Engineer: The target is flagellar protein FlbD from Aeromicrobium: MIQLHHSDGRGFWLNPDLVETLSDADPWTRIDLVSDRAMLVTETPDEVAAIIDAYRVDLSRRATAPAEAPAAPQRDAQVIQLRR

The starting binder is an antibody Fv: VH: EVQLVESGPALVKPTQTLTLTCSFSGFSLSTSAVGVSWIRQPPGKALEWLALIMNVKGSDYITYSSSLKTRLTISKDTSKSQVVLTMTNMDPVDTATYYCARLSVDDYNASLWFDLWGRGTLVTVSS VL: QPVLTQPPSASGTPGQRVTISCSGSSSNFRASSVSWYQQVPGTAPKLLIYGNDKRPSGVPDRFSGSKSATSASLAISGLQSEDEADYYCAADDYGDGITTVFGGGTKLTVL

The predicted pose of the binder on its target:
């Protein structure tokens, strides 16, 4: 979930996977959703794109992060967590 | 209760500057959820949008009809709950009923519409 | 600038269904939201339909709206004599900021 803001400045949360297109609708940004709904937000198209990119980078980092570092130094065998 | 009322001169001579005031009550222009537009209608003719003023991020957001923008100025006085339109160099073709109307915005559905209209004021431009 | 085209007139008899079209000429019309206004002669316009198909409180359900990528339609079912009025569509234009475009209007006569 990413946080964006209504025209009056109130925050709301959006599933970024539902975003189809971003376009300039001065003074706002128009977000077209895959559900054929459209929204207006105060973030610029570049800001929305950057927020979505940061969210996806953070998800990827958490999905590949080690579960916990071993208490001992590196040995010959490590348990590798198989994730995509 | 919630209303808009237009005021201004009924008669203007060619080349003069027209000043119209929209006095409103029952709502505030302090958010982006509403704005005020001016719309005119020559006798027997179609509606023509002139200008918009609304608050966006604490500042005035203003747009004008592209064909008339060099002649139009819109402003607001929040202490008096008024919006003012100024139109320079009036001509007989500018004879019309002038309306102010409240623009409502639904940013959840990306929709804009005029939900409330003043009764209009007729401005005649004649020598 | 974009143009919204409406038929200049329409007519019907009481009880009939009448439709009034509104065609957009700009590429922005696909993404625009359309509103409809009724104007009884000598009075100010009054909102009938917003957001393409929504009725405000107090507008009878015999008024309905629809929109496609290139046109919008106002339908009046169960036509009544008091429906004799001028009808205007309006759409937002995103050329150089928020602007509004009105159609040329349709004079509805109830025979």
């Amino acid at each position: 979930m990413i946080q964006l803001h209504h025209s009056d400045g109130r925050g709301f949360w959006l599933n970024p996977d539902l975003v189809e297109t971003l376009s300039d609708a001065d003074p706002w940004t128009r977000i077209d959703l895959v559900s054929d709904r459209a929204m207006l937000v105060t973030e610029t198209p570049d800001e929305v794109a950057a927020i979505i990119d940061a969210y996806r980078v953070d998800l990827s980092r958490r999905a590949t992060a080690p579960a916990e570092a071993p208490a001992a130094p590196q040995r010959d065998a490590q348990v590798i967590q198989l994730r995509r | 209760e919630v209303q808009l009322v237009e005021s201004g001169p009924a008669l203007v001579k060619p080349t003069q500057t027209l000043t119209l005031t929209c006095s409103f009550s029952g709502f505030s222009l302090s958010t982006s959820a509403v704005g005020v537009s001016w719309i005119r209608q020559p006798p027997g003719k179609a509606l023509e949008w002139l200008a918009l003023i609304m608050n966006v991020k604490g500042s005035d957001y203003i747009t004008y009809s592209s064909s008339l923008k060099t002649r139009l100025t819109i402003s607001k006085d929040t202490s008096k709950s008024q919006v003012v339109l100024t139109m320079t160099n009036m001509d007989p073709v500018d004879t019309a009923t002038y309306y102010c109307a409240r623009l409502s915005v639904d940013d959840y559905n990306a929709s804009l519409w005029f939900d409330l209209w003043g009764r209009g004021t007729l401005v005649t431009v004649s020598s | 600038q974009p143009v919204l085209t409406q038929p200049p007139s329409a007519s019907g008899t009481p009880g009939q269904r009448v439709t009034i079209s509104c065609s957009g000429s700009s590429s922005n019309f696909r993404a625009s939201s359309v509103s409809w206004y009724q104007q009884v002669p000598g009075t100010a316009p009054k909102l009938l339909i917003y957001g393409n198909d929504k009725r405000p409180s107090g507008v009878p359900d015999r008024f309905s709206g629809s929109k496609s990528a290139t046109s919008a339609s106002l339908a009046i079912s169960g036509l009544q004599s008091e429906d004799e009025a001028d009808y205007y569509c309006a759409a937002d234009d995103y050329g150089d900021g928020i602007t509004t475009v009105f159609g040329g209007g349709t004079k509805l006569t109830v025979l």

Where do they meet?

Analyst: The heavy chain's third loop runs along the target's R37 to L40 strand and reaches H6 and S7, while both antibody chains surround target A25 to W28. Numbering is sequential along each chain. All structures and outcomes here are computed predictions, and real binding may differ.

Engineer: The first step is heavy-chain Y to P at position 108 with light-chain A to P at position 31. What happens?

Analyst: The pair is predicted to impair binding. Y108 hydrogen-bonds to target R37 and rests against M39, whereas proline lies against H6. Light-chain position 31 also loses its backbone hydrogen bond to target R30. Either loss could matter, and the starting design stays.

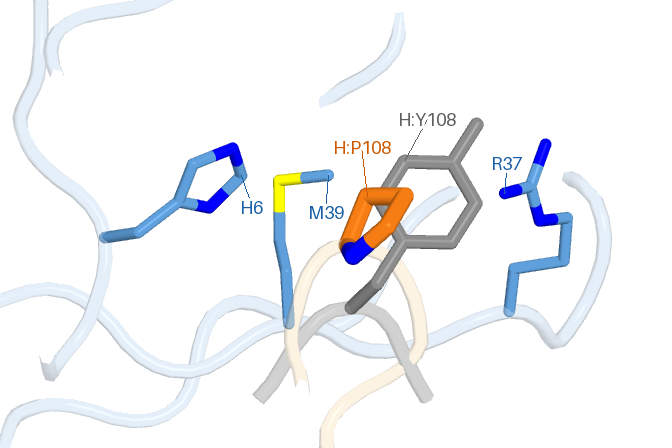
Heavy-chain Y to P at position 108, with the old side chain gray, the new one orange, and target H6, R37 and M39 blue. In every panel, a dashed line is a polar contact in that particular model; the text follows the consensus of the predictions, so the two can differ.

Engineer: What about heavy-chain N to L at position 55 with light-chain Y to H at position 94?

Analyst: Predicted affinity rises, and both are kept. Y94 simply leans on target A25, while histidine also meets W28 and hydrogen-bonds to the backbone of A25 and D26. Position 55 has no steady contact either way, so histidine is the likelier cause, though this step doesn't isolate it.

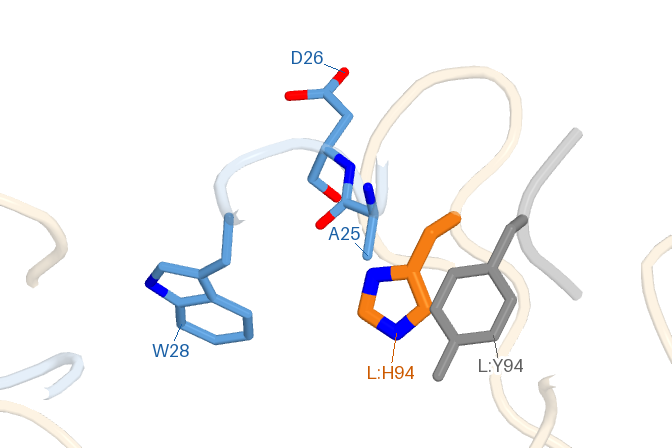
Light-chain Y to H at position 94, beside target A25, D26 and W28.

Engineer: And heavy-chain Y to D at position 108?

Analyst: It is predicted to bind more tightly and becomes the best design so far. Aspartate gives up contact with target M39, keeps a hydrogen bond from its backbone to R37, and adds a salt bridge to that arginine. Pairing the charge seems worth more than covering the methionine.

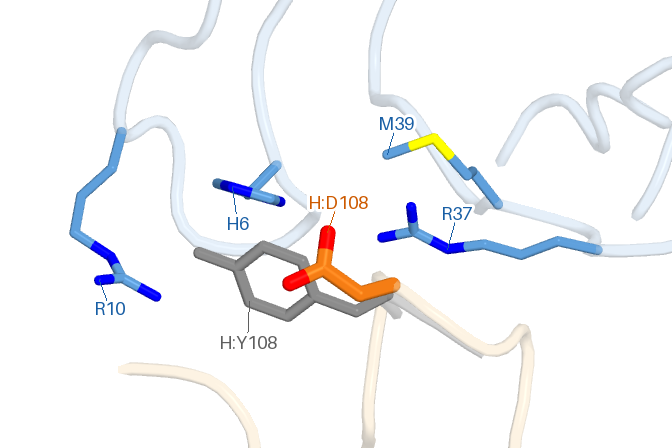
Heavy-chain Y to D at position 108, near target H6, R10, R37 and M39.

Engineer: What if the light chain goes back from H to Y at position 94?

Analyst: Predicted affinity falls, so histidine stays. Tyrosine still touches target A25 and W28, but the hydrogen bonds to the A25 and D26 backbone disappear. This suggests that histidine's ring nitrogens offer something aromatic bulk alone cannot.

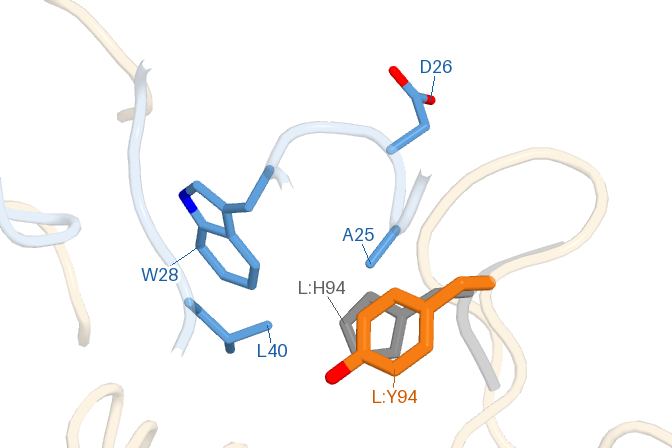
Light-chain H to Y at position 94, with target A25, D26, W28 and L40.

Engineer: Next come heavy-chain K to S at position 57, D to Y at position 108 and A to P at position 110.

Analyst: That design is less likely to bind, by the model, and is dropped. Serine loses lysine's hydrogen bond to the target T42 backbone, and tyrosine loses the R37 salt bridge. Proline, lacking an amide hydrogen, loses alanine's backbone pairing with target A38. Their effects can't be separated here.

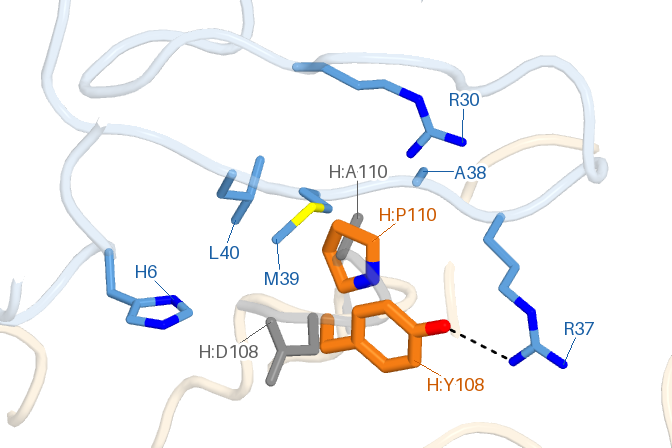
Heavy-chain A to P at position 110 and D to Y at position 108, along target R37 to L40.

Engineer: How about heavy-chain S to P at position 32 and D to I at position 108?

Analyst: Binding is predicted to be weaker, so neither is kept. Position 32 touches target D8 either way. Isoleucine settles against target H6 and gives up both the salt bridge and the hydrogen bond to R37, which is the more plausible cost.

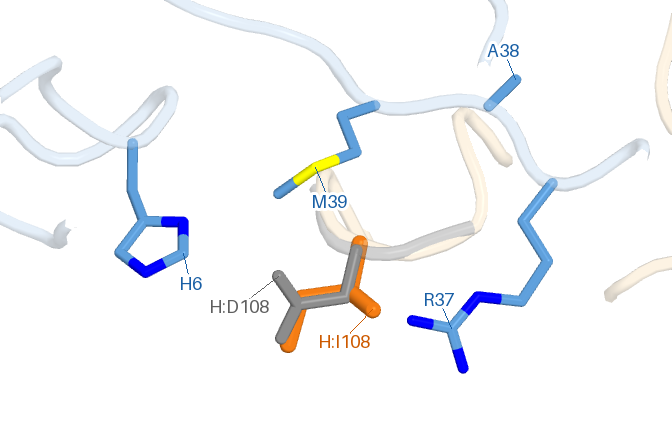
Heavy-chain D to I at position 108, near target H6, R37, A38 and M39.

Engineer: And heavy-chain Y to R at position 61 and N to Q at position 109, with light-chain H to E at position 94?

Analyst: Together they are predicted to impair binding and are set aside. R61 forms a salt bridge with target D26, and E94 with target R30, while position 109 stays peripheral. The new charge pairs apparently don't offset the losses, which include histidine's hydrogen bonds to the target backbone.

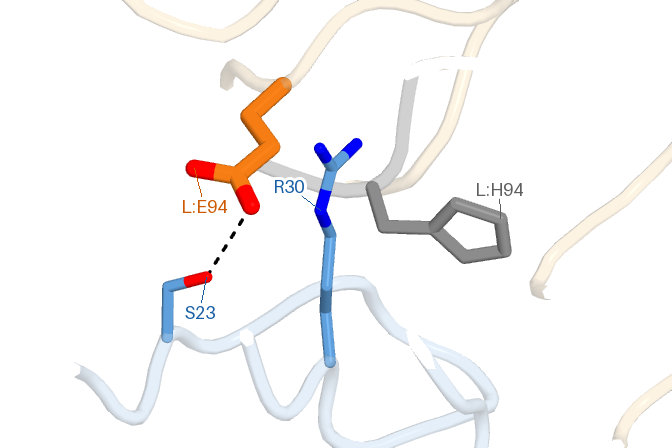
Light-chain H to E at position 94, near target S23 and R30, with the old binder laid onto the new pose.

Engineer: What of heavy-chain D to Y at position 108, N to R at position 109 and A to V at position 110?

Analyst: Predicted affinity falls sharply, and none is kept. Tyrosine trades the salt bridge with target R37 for contacts with H6 and M39, and R109 only grazes A38. Valine retains alanine's nonpolar contacts but loses backbone pairing with target A38, perhaps because its branching crowds the strand.

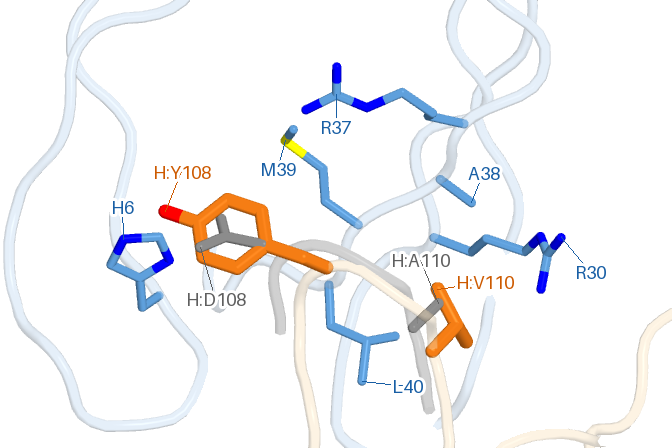
Heavy-chain A to V at position 110 and D to Y at position 108, with target H6 and R37 to L40.

Engineer: Then heavy-chain A to P at position 110, with light-chain H to Y at position 94 and G to D at position 97?

Analyst: This is predicted to bind more weakly and is discarded. Each position loses hydrogen bonding to the target: 110 to A38, 94 to A25 and D26, and 97 to D26. Any of these could contribute.

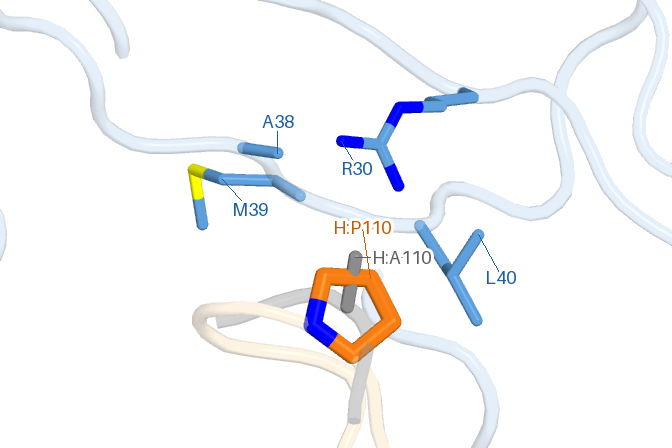
Heavy-chain A to P at position 110, beside target R30, A38, M39 and L40.

Engineer: What does heavy-chain K to S at position 57 do alone?

Analyst: Predicted affinity is about unchanged, and lysine stays. Serine loses the hydrogen bond to the target T42 backbone and scarcely reaches that residue, so this contact appears dispensable.

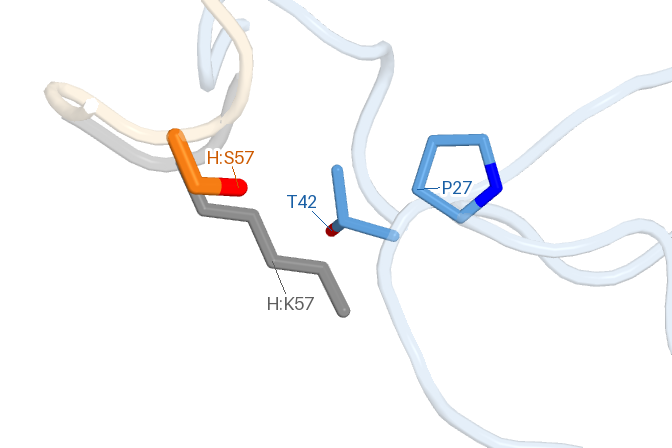
Heavy-chain K to S at position 57, near target P27 and T42.

Engineer: And heavy-chain A to Y at position 110?

Analyst: It is far less likely to bind, by the model, so alanine stays. Tyrosine keeps the backbone pairing with target A38 and extends to A25 and R30, but light-chain H94 loses its hydrogen bonds to A25 and D26. The large ring probably intrudes where the light chain meets the target.

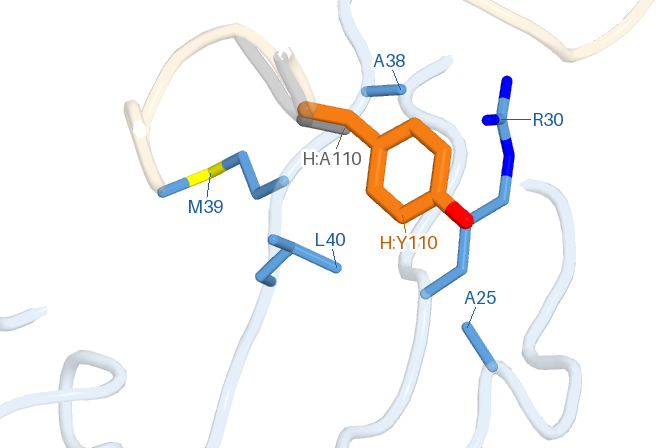
Heavy-chain A to Y at position 110, among target A25, R30 and A38 to L40.

Engineer: What about heavy-chain D to Y at position 107?

Analyst: The substitution is predicted to improve binding and is carried forward. Aspartate's hydrogen bonds to target S7 go, but tyrosine preserves backbone pairing with L40 and adds contact with W28 and L40. Covering those hydrophobic residues may explain the gain. Heavy-chain D108 also picks up a hydrogen bond to target H6.

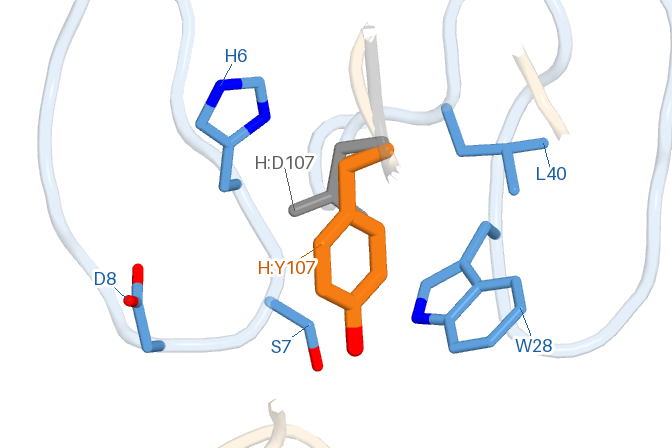
Heavy-chain D to Y at position 107, among target H6, S7, D8, W28 and L40.

Engineer: Next are heavy-chain S to G at position 32, Y to F at position 61 and Y to T at position 107.

Analyst: The result is predicted to bind much more weakly, leaving the best design so far unchanged. G32 hydrogen-bonds through its backbone to target S7, and F61 still meets P27. Threonine hydrogen-bonds to target H6 but no longer reaches S7 or W28, so its shortness may be part of the cost.

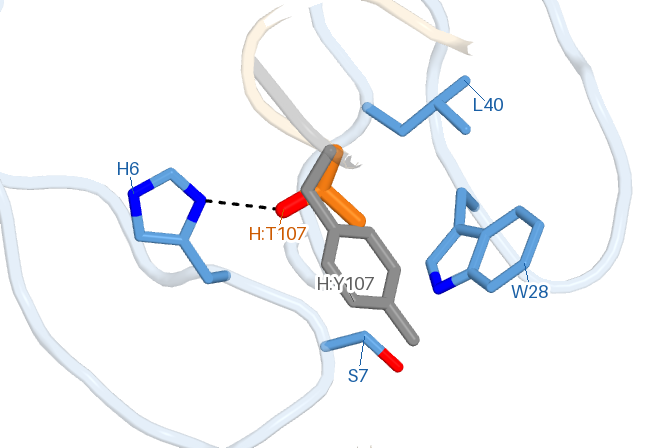
Heavy-chain Y to T at position 107, with target H6, S7, W28 and L40.

Engineer: And heavy-chain Y to I at position 61 with Y to F at position 107?

Analyst: Predicted affinity falls, so both tyrosines stay. Isoleucine still sits against target P27, and phenylalanine keeps tyrosine's contacts with H6, S7, W28 and L40. The contacts don't explain this result.

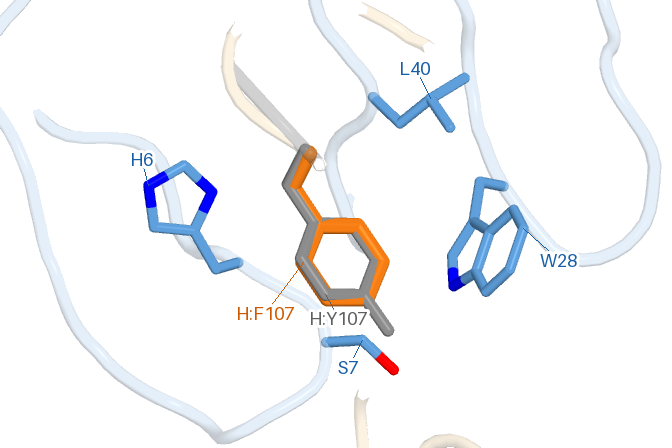
Heavy-chain Y to F at position 107, with target H6, S7, W28 and L40.

Engineer: How about heavy-chain S to G at position 32, with light-chain A to N at position 31 and I to L at position 98?

Analyst: This is more likely to bind, by the model, and becomes the best design so far. G32 largely withdraws from target S7 and D8, N31 keeps the contacts with R30, and L98 those with P27 and W28. Elsewhere, heavy-chain Y61 gains a hydrogen bond to target D26, and light-chain D96 no longer sits close to that same negative charge. Less repulsion may help, but no single substitution can be credited.

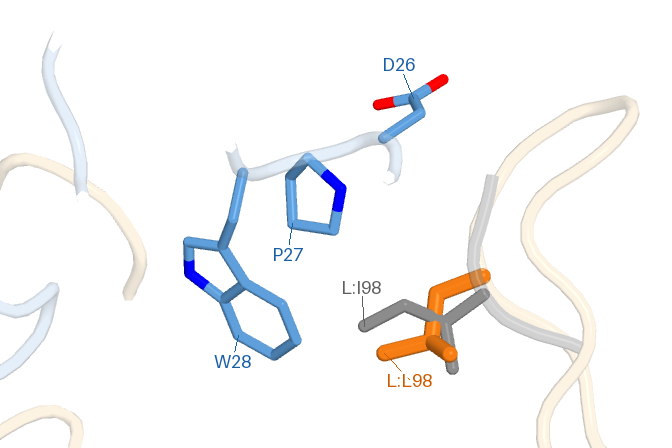
Light-chain I to L at position 98, beside target D26, P27 and W28.

Engineer: Then heavy-chain T to S at position 31 and Y to R at position 61, with light-chain N to P at position 31?

Analyst: They are predicted to impair binding greatly and are dropped. Both positions 31 keep their contacts, and R61 replaces a hydrogen bond to target D26 with a salt bridge. However, heavy-chain M54 leaves target W28, and light-chain H94 loses its hydrogen bonds to the target backbone, which may outweigh the charge pair.

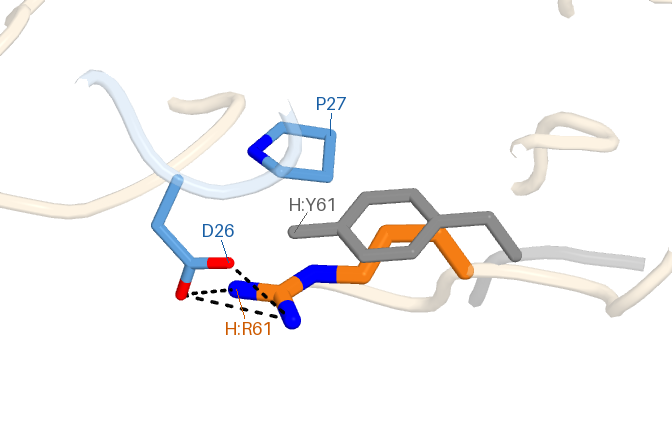
Heavy-chain Y to R at position 61, beside target D26 and P27.

Engineer: And heavy-chain Y to E at position 107?

Analyst: Predicted affinity holds about level, and tyrosine stays. Glutamate loses contact with target D8 and W28 but hydrogen-bonds to H6 and S7 and still lies against L40. Polar contacts can apparently stand in for the ring when the side chain is long enough.

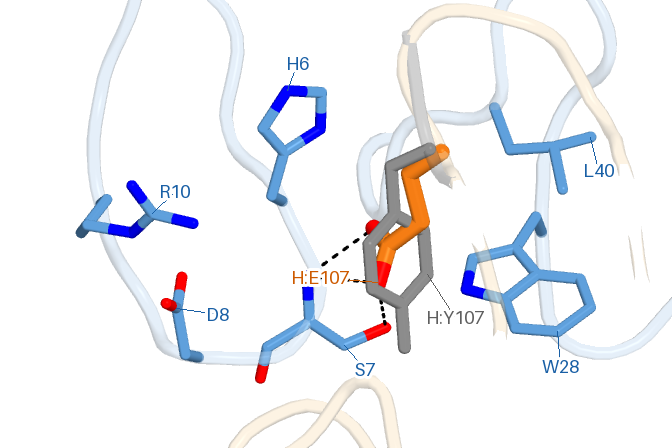
Heavy-chain Y to E at position 107, among target H6, S7, D8, W28 and L40.

Engineer: Which design is best overall?

Analyst: It carries heavy-chain G32, L55, Y107 and D108 with light-chain N31, H94 and L98, and is predicted to bind far more tightly than the start: VH: EVQLVESGPALVKPTQTLTLTCSFSGFSLSTGAVGVSWIRQPPGKALEWLALIMLVKGSDYITYSSSLKTRLTISKDTSKSQVVLTMTNMDPVDTATYYCARLSVDYDNASLWFDLWGRGTLVTVSS VL: QPVLTQPPSASGTPGQRVTISCSGSSSNFRNSSVSWYQQVPGTAPKLLIYGNDKRPSGVPDRFSGSKSATSASLAISGLQSEDEADYYCAADDHGDGLTTVFGGGTKLTVL

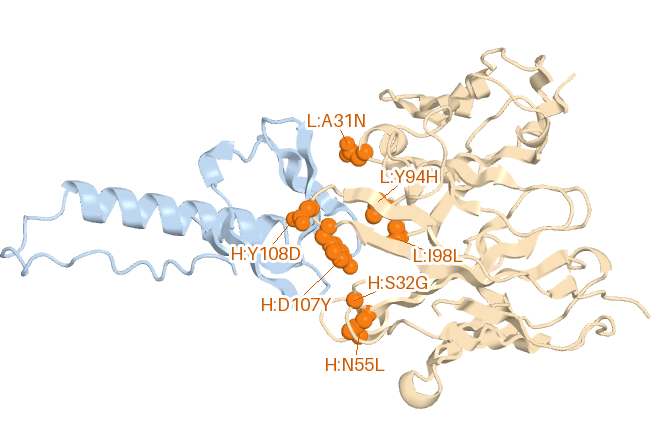
The final complex, with the target pale blue, the binder pale orange and side chains that differ from the start as orange spheres.

Engineer: So what does this target want from a binder?

Analyst: The predictions favor a heavy-chain loop that pairs backbone to backbone with target A38 and L40. It should carry a small alanine at 110, aspartate at 108 facing target R37, and tyrosine or glutamate at 107 spanning target H6, S7 and L40. They also favor light-chain histidine at 94 for the target's A25 and D26 backbone, with heavy-chain M54 and Y61 and light-chain L98 around target P27 and W28.

They disfavor bulk at heavy-chain 110 and tyrosine at light-chain 94. Designs with proline at heavy-chain 110, an uncharged residue at 108 or arginine at 61 also fare worse, though mostly alongside other substitutions. In these predictions, a new salt bridge doesn't rescue a design that loses H94's hydrogen bonds to the target backbone.